The target is the medium/long-chain acyl-CoA thioesterase YigI from Pseudomonadota.

Target sequence: MTEASKEEKLREWLATGPFQEFLGLELISSDLEKKELVLRLPYKPEFERLPDTGQIHGGVTSALIDVAGDFALIMSLERPIPTINLRIDYLSMGVNTDLIATSRVVRAGRSIGVVDVTVTDESEKIIAVGRGCYSTLDR

Starting nanobody, numbered sequentially along the chain: QVQLQESGGGLVQAGGSLRLSCAASGNTDGIRIAGWYRQAPGKEREFVAGIFRDYTLYADSVKGRFTISRDNAKNTVYLQMNSLKPEDTAVYYCAALDIIEREQYWGQGTQVTVSS

A model of the two together, with the target as the first chain:
């Protein structure tokens, strides 16, 4: 399967999930060889933590990290996998901005996958960093 | 460690063009995100353009006039600046973000001066 064909399947998968559709996530790029992924989260008013502040709720940032980590592994596994845990450090407030998540698979084991995710705003300021651990067991 | 070196700055007349280069050296394995910033005298440093692999972003003030690009073989990021205006006068800084080391690196800057 070509890299372009795998990228198209990722876009389709990303678009069909009700939660991903609610978030409005967009696949920006993928690199199958390096096991890296870039997602964009377009800003919505519903994401703000306080009315009329444009301050993005930490839960929204967490959701972006979880999906970006998950899909970085799905790109090669081509099947759904569940999250085991996430560790997230919220470093800066995202304000009136889209968020961009860049994920990199650290380990793709037989039972456990580990993915690092970096989230920036539209000026490349780091908003959050996270590490996701996912079950890669083939059931 | 990553070292960034800008080049291509100089004096140019309004309406002219310049191409800035940012060459990265050292351990560049984790560099995935790069960008250009600028700082005019007495002002804060501001974002100009950024690149995440093939995805590009531009500040509103330069959109349509500036183009960021990357040559992975040369570990170099470029900023093509067209239709230059006096308000584009600034020191231009290259920045790169290493997603493995989770570190941001900066160049020393290159002066761009646009005369009317």
């Amino acid at each position: 399967m070509t890299e372009a064909s795998k990228e198209e399947k990722l876009r389709e998968w990303l678009a069909t999930g009700p939660f991903q559709e609610f978030l409005g996530l967009e696949l920006i790029s993928s690199d199958l060889e390096k096991k890296e992924l870039v997602l964009r989260l377009p800003y919505k008013p519903e994401f703000e933590r306080l009315p009329d502040t444009g301050q993005i709720h930490g839960g929204v940032t967490s959701a972006l990290i979880d999906v970006a980590g998950d899909f970085a592994l799905i790109m090669s596994l081509e099947r759904p996998i569940p999250t085991i845990n996430l560790r997230i450090d919220y470093l800066s407030m995202g304000v009136n901005t889209d968020l961009i998540a860049t994920s990199r698979v650290v380990r793709a084991g037989r039972s456990i996958g580990v993915v690092d995710v970096t989230v920036t705003d539209e000026s490349e300021k780091i908003i959050a960093v996270g590490r996701g651990c996912y079950s890669t067991l083939d059931r | 460690q990553v070292q960034l070196q800008e080049s291509g700055g100089g004096l140019v007349q309004a309406g002219g063009s310049l191409r800035l280069s940012c060459a990265a050296s050292g351990n560049t394995d984790g560099i995935r995100i790069a960008g250009w910033y600028r700082q005019a005298p007495g002002k804060e440093r501001e974002f100009v353009a950024g690149i995440f692999r093939d995805y590009t972003l531009y500040a509103d003030s330069v959109k349509g006039r500036f183009t960021i690009s990357r040559d992975n073989a040369k570990n170099t990021v470029y900023l093509q600046m067209n239709s230059l205006k006096p308000e584009d006068t600034a020191v231009y800084y290259c920045a790169a973000l290493d997603i493995i080391e989770r570190e941001q690196y900066w160049g020393q800057g290159t002066q761009v001066t646009v005369s009317s």

The structures and effects on binding described here are computed, so they are plausible estimates rather than measurements.

## Design 1: I31V, L57R

With I31V in CDR1 and L57R in CDR2, predicted binding is much weaker. Binder I31 has no lasting target contact, while L57 rests against the target's loop residue E122. Arginine could suit such an acidic neighbour, but the variant has no reliable pose, and the contacts do not explain the drop. The start remains the working design.

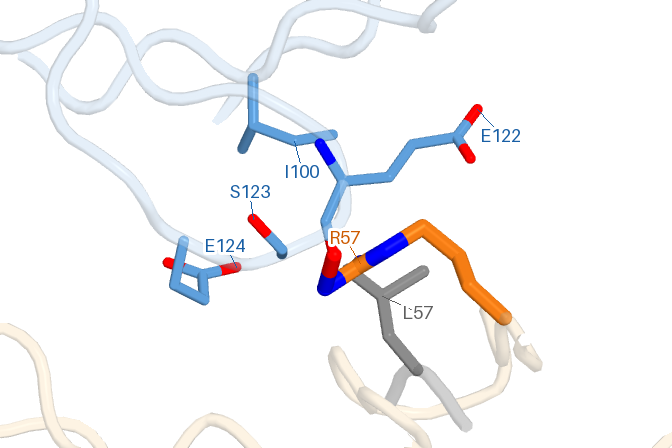
L57R near target E122, S123 and E124, with the old side chain gray, the new one orange and target residues blue. Here and below, any dashes link polar atoms that lie close in one sampled model; some don't hold up in repeat predictions, and the text doesn't count them.

## Design 2: Y55R, L97V

Pairing Y55R in CDR2 with L97V in CDR3 ranks far lower. The original residues make hydrophobic contacts, Y55 with target I28 and L97 with target I126. Trading a ring for a charge and shortening the leucine could weaken both, though no dependable pose emerges to check this.

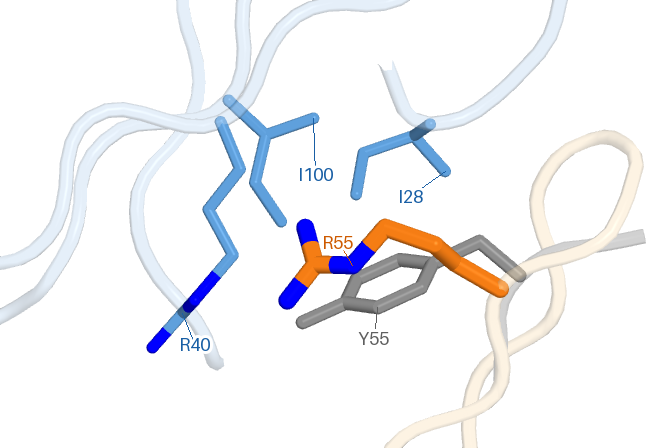
Y55R, laid onto the earlier design's pose, with target I28, R40 and I100.

## Design 3: I51L, R53N, Q104F

Predicted affinity decreases with I51L and R53N in CDR2 plus Q104F in CDR3. In the working design, the I51 backbone hydrogen-bonds to target E124, which Q104 only grazes. Binder R53 forms a salt bridge with target D31 and a hydrogen bond to the target's S30 backbone. Asparagine cannot keep the charge pair, but the variant's placement is uncertain and no single swap can be blamed.

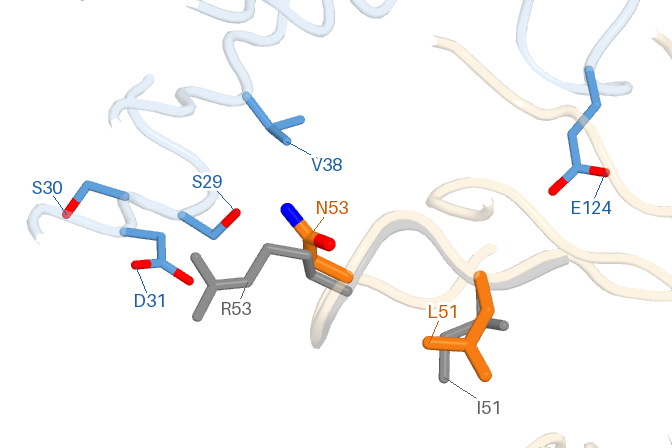
R53N and I51L with target S29, S30, D31 and E124.

## Design 4: G50K, F52P, L97M

The combination of G50K, F52P and L97M is predicted to be very damaging. Binder G50 lies just within reach of target E124, F52 lies against target I100 and E124, and L97 meets target I126. A lysine may not fit where glycine sat, and proline may distort CDR2. Both are inferences, since the complex is not modelled with confidence.

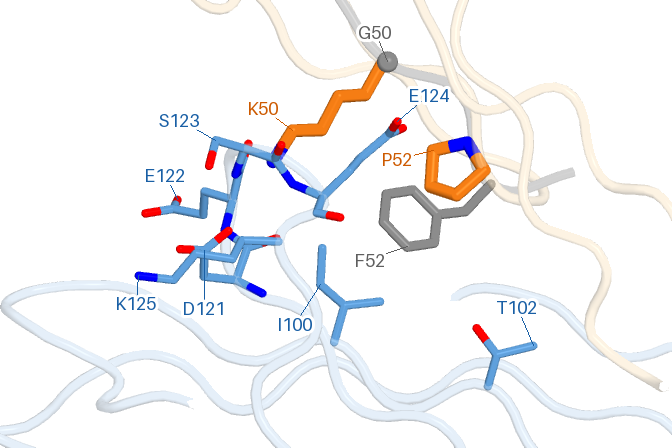
F52P and G50K, laid onto the earlier design's pose, with target I100, T102 and the loop from D121 to K125.

## Design 5: A34M, L57R

A34M in CDR1 together with L57R ranks far below the working design. Binder A34 scarcely reaches target E124, and L57 sits against target E122. Methionine may crowd a spot suited to a small residue, but without a trustworthy pose its effect cannot be separated from the arginine's.

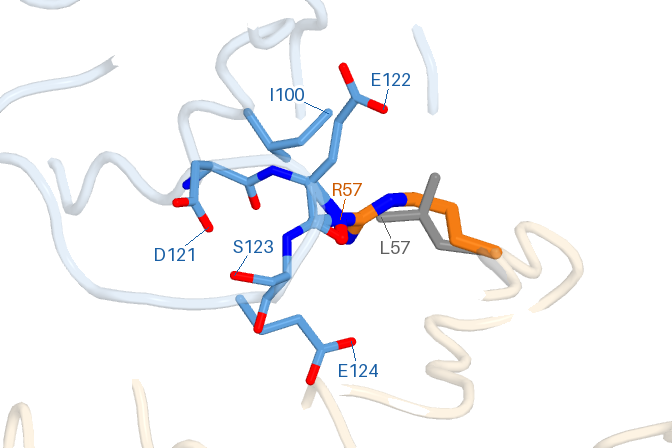
L57R beside target I100 and the loop from D121 to E124.

## Design 6: R53L, L57Y

Two CDR2 swaps, R53L and L57Y, make predicted binding much weaker. Leucine cannot reproduce the polar bonds from R53 to target D31 and S30, and tyrosine puts a bulky ring where L57 met target E122. The variant finds no settled position, leaving the cause open.

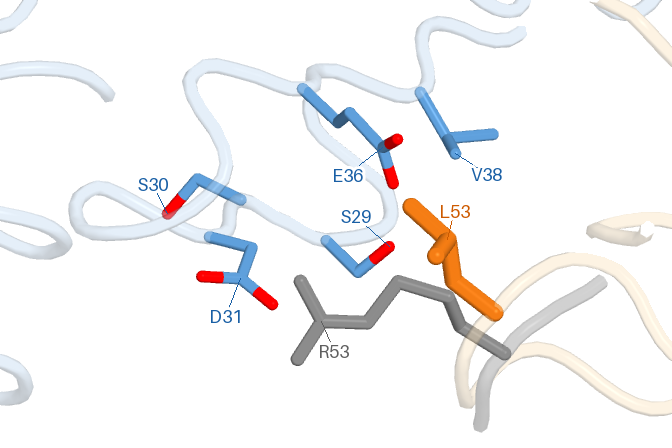
R53L with target S29, S30, D31, E36 and V38.

## Design 7: I33L, G35Y

Predicted affinity decreases sharply when CDR1 takes I33L and G35Y. Binder I33 leans on target E124, and G35 only brushes it. Leucine offers that carboxylate no polar partner, and tyrosine needs far more room than glycine. Crowding is plausible, although the pose is too uncertain to show it.

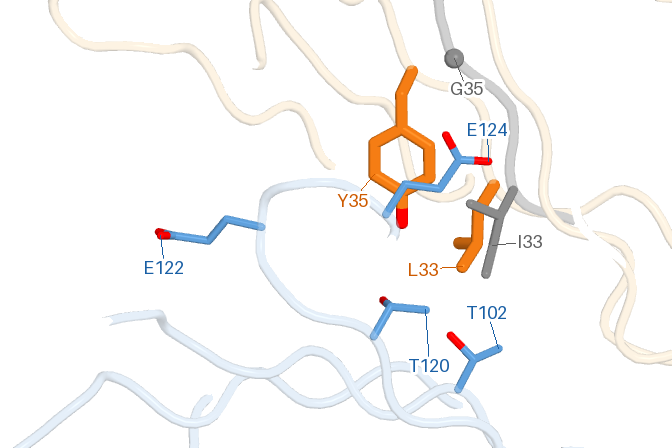
I33L and G35Y with target T102, T120, E122 and E124.

## Design 8: L57I, I99L

The conservative pair L57I and I99L ranks far lower. Binder L57 contacts target E122, while I99 in CDR3 lies on the target's strand residues T102 and R104. Both swaps keep size and hydrophobicity and only move a branch. Shape may matter here, but there is no reliable pose to explain so large a loss.

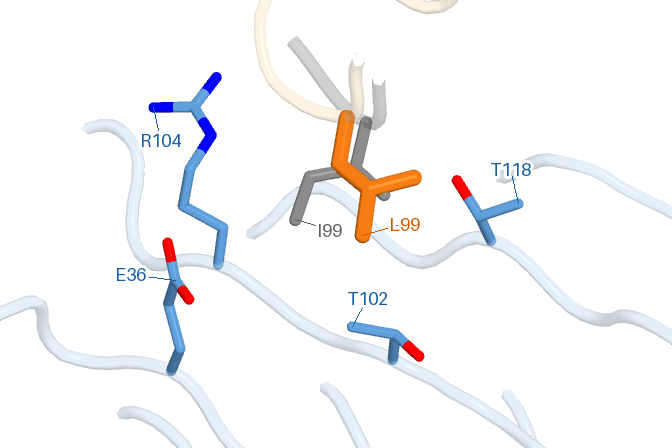
I99L with target E36, T102, R104 and T118.

## Design 9: I33R, I99T

Together, I33R and I99T are predicted to be highly damaging. Arginine could complement target E124, which I33 touches, but may be too long for the space. Threonine offers less nonpolar surface than I99 to target T102 and R104. The model cannot place this variant confidently, so both ideas remain guesses.

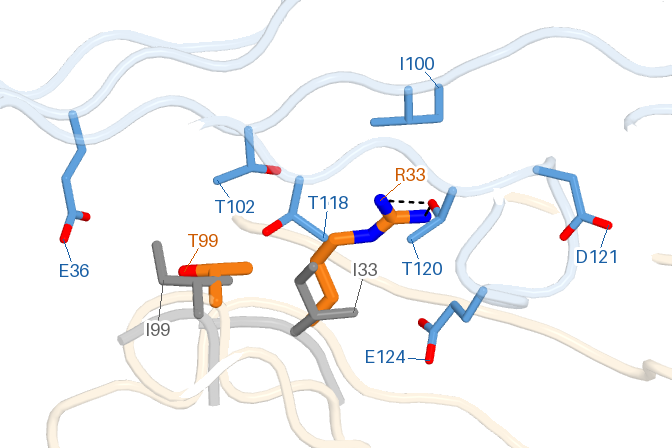
I33R and I99T with target T102, T118, T120 and E124.

## Design 10: I51R, R53K

Predicted binding is far weaker with I51R and R53K. Binder I51 bonds to target E124 through its backbone, so its side chain may mainly support CDR2, a job poorly suited to arginine. Lysine keeps the charge that R53 presents to target D31, with different geometry. No convincing pose results, and the working design is still the start.

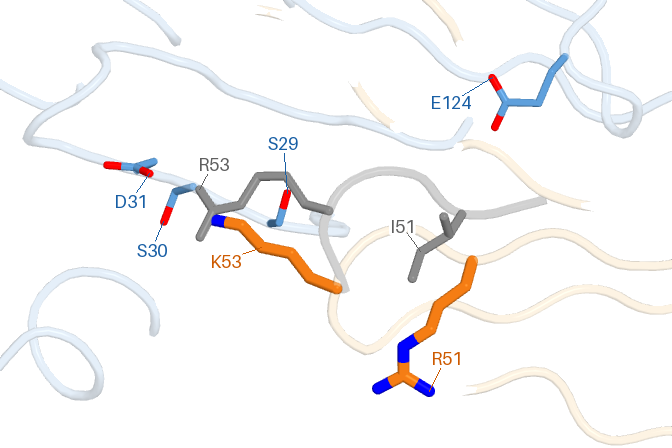
R53K and I51R with target S29, S30, D31 and E124.

## Design 11: I33H, F52V, L57R

With I33H, F52V and L57R, predicted affinity increases. Where I33 merely lay against target E124, H33 also hydrogen-bonds to it and to target T102. The smaller V52 meets target V38 instead of target I100 and E124. R57 keeps the contact with target E122 and adds a hydrogen bond to its backbone.

Other binder residues adjust. Y55 gains contact with target R40, and R53 shifts its packing from target D31 to S29. Both F47's contact and I51's backbone bond with target E124 disappear.

Polar partners for the acidic loop plausibly help, but no swap can take sole credit. L57R also appears in designs 1 and 5, so its value may depend on its neighbours. All three swaps enter the working design.

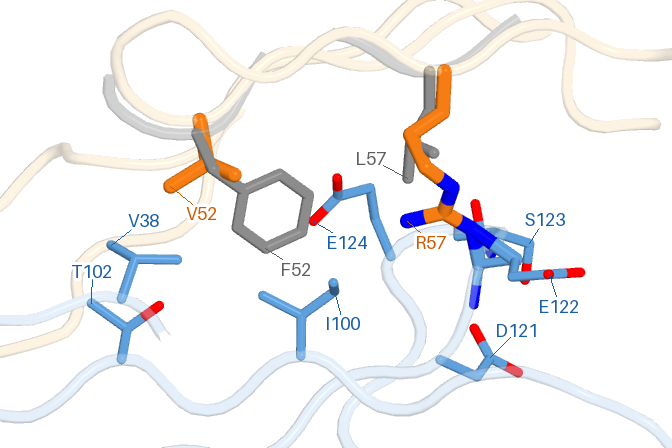
L57R and F52V with target V38, I100, E122 and E124.

## Design 12: I31V, R102N

Adding I31V and R102N is predicted to be advantageous. Binder V31, like the isoleucine before it, makes no persistent target contact. In CDR3, R102 had a salt bridge with target D116 and a hydrogen bond to the target's G130 backbone. N102 gives these up, keeps the contact with target V129 and hydrogen-bonds to target T118, which binder I99 now also touches.

A shorter polar residue may let CDR3 sit more snugly on these strands, though an indirect effect of V31 is possible. Both swaps are carried forward.

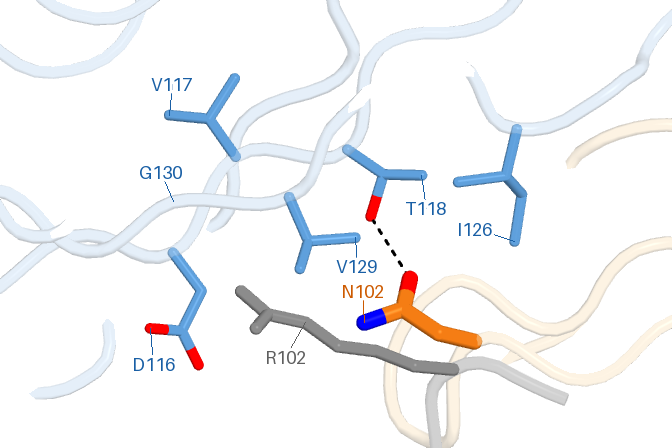
R102N with target D116, T118, V129 and G130.

## Design 13: D54F, N102S

D54F in CDR2 combined with N102S ranks far lower. Binder D54 has no regular target contact, whereas N102 engages target T118 and V129. Serine may be too short to do the same, or phenylalanine may disturb the CDR2 turn. The pose becomes unreliable, and neither swap is kept.

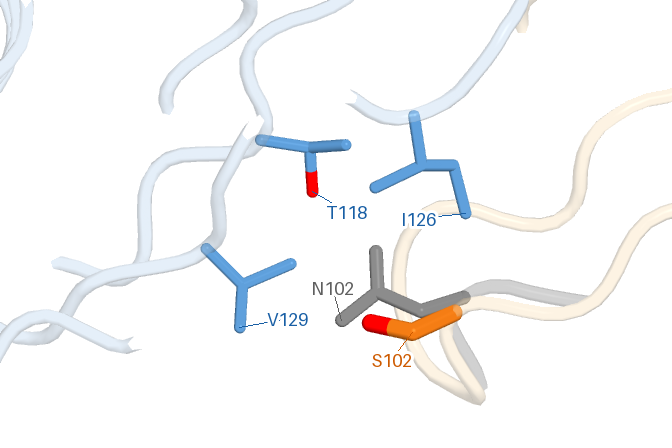
N102S with target T118, I126 and V129.

## Design 14: R57N, Q104L

R57N and Q104L leave predicted binding much weaker. N57 retains the packing and backbone hydrogen bond with target E122, but lacks the salt bridge that R57 makes with target E124 in the working design. L104 loses the glancing contact of Q104 with that same glutamate, and binder Y55 loses a hydrogen bond to target R40. The missing charge pair is a likely contributor, though it is not tested alone. The working design is unchanged.

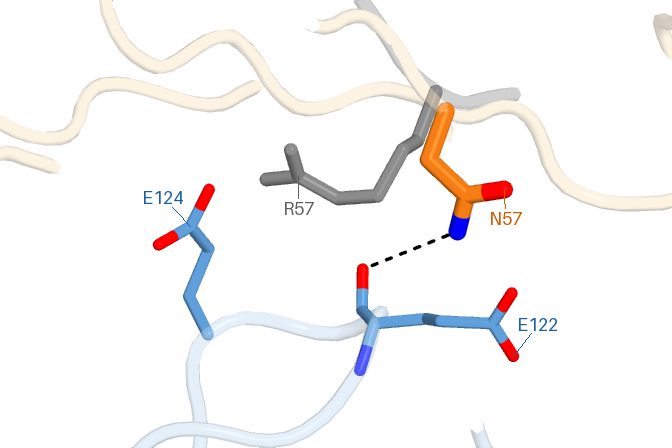
R57N with target E122 and E124.

## Design 15: R53A, E101V

Predicted binding is stronger with R53A and E101V. Binder R53 lay against target S29 and formed a salt bridge with target D31, while A53 only skims S29. Position 101 in CDR3 makes no consistent target contact as either glutamate or valine.

The contacts do not explain the gain, although removing a negative charge near a fairly acidic surface might help. The D31 salt bridge appears dispensable in this background, which cautions against blaming its loss for designs 3 and 6. Both swaps are kept.

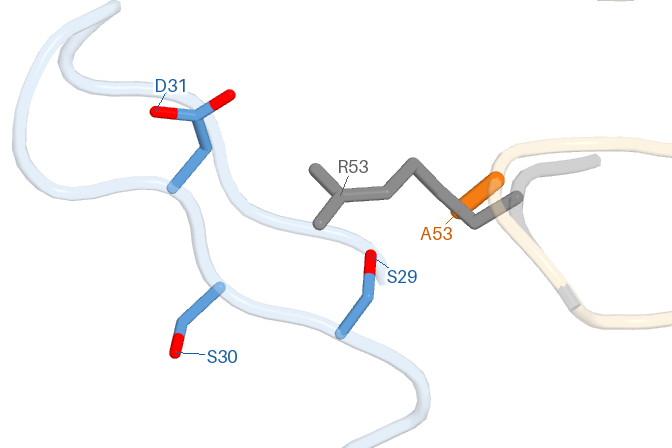
R53A with target S29, S30 and D31.

## What the predictions favor

Design 15 is the best overall, ranking far above the start with a confidently modelled interface. It carries I31V, I33H, F52V, R53A, L57R, E101V and R102N.

Final sequence: QVQLQESGGGLVQAGGSLRLSCAASGNTDGVRHAGWYRQAPGKEREFVAGIVADYTRYADSVKGRFTISRDNAKNTVYLQMNSLKPEDTAVYYCAALDIIVNEQYWGQGTQVTVSS

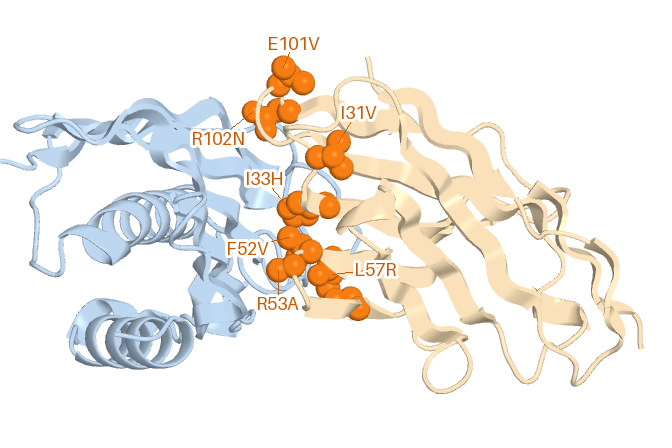
The whole final complex, with the target pale blue, the binder pale orange and side chains that differ from the start as orange spheres.

At the target's acidic loop, the predictions favor polar and positive partners. Binder H33 links target E124 and T102, and R57 pairs with target E124 while bonding to the E122 backbone. Framework residues Y37 and F47 hold target S123, and binder L97 covers target I126.

On the strands, they favor mostly hydrophobic side chains. Binder V52 meets target V38, I99 lies on target T102 and T118, and binder I100 lies on target R104. The Y55 ring covers target I28, R40 and I100 and hydrogen-bonds to R40. Binder N102 adds a compact polar link to target T118, and R32 pairs with target E36 despite the like charge of nearby target K34.

Salt bridges to target D31 and D116 appear optional. Changes to avoid include bulky residues at binder positions 34, 35 and 50, proline at 52, loss of the charge at 57, and replacement of Y55, L97 or I99. Each of these ranks lower only in combination with other swaps, so the warnings are tentative.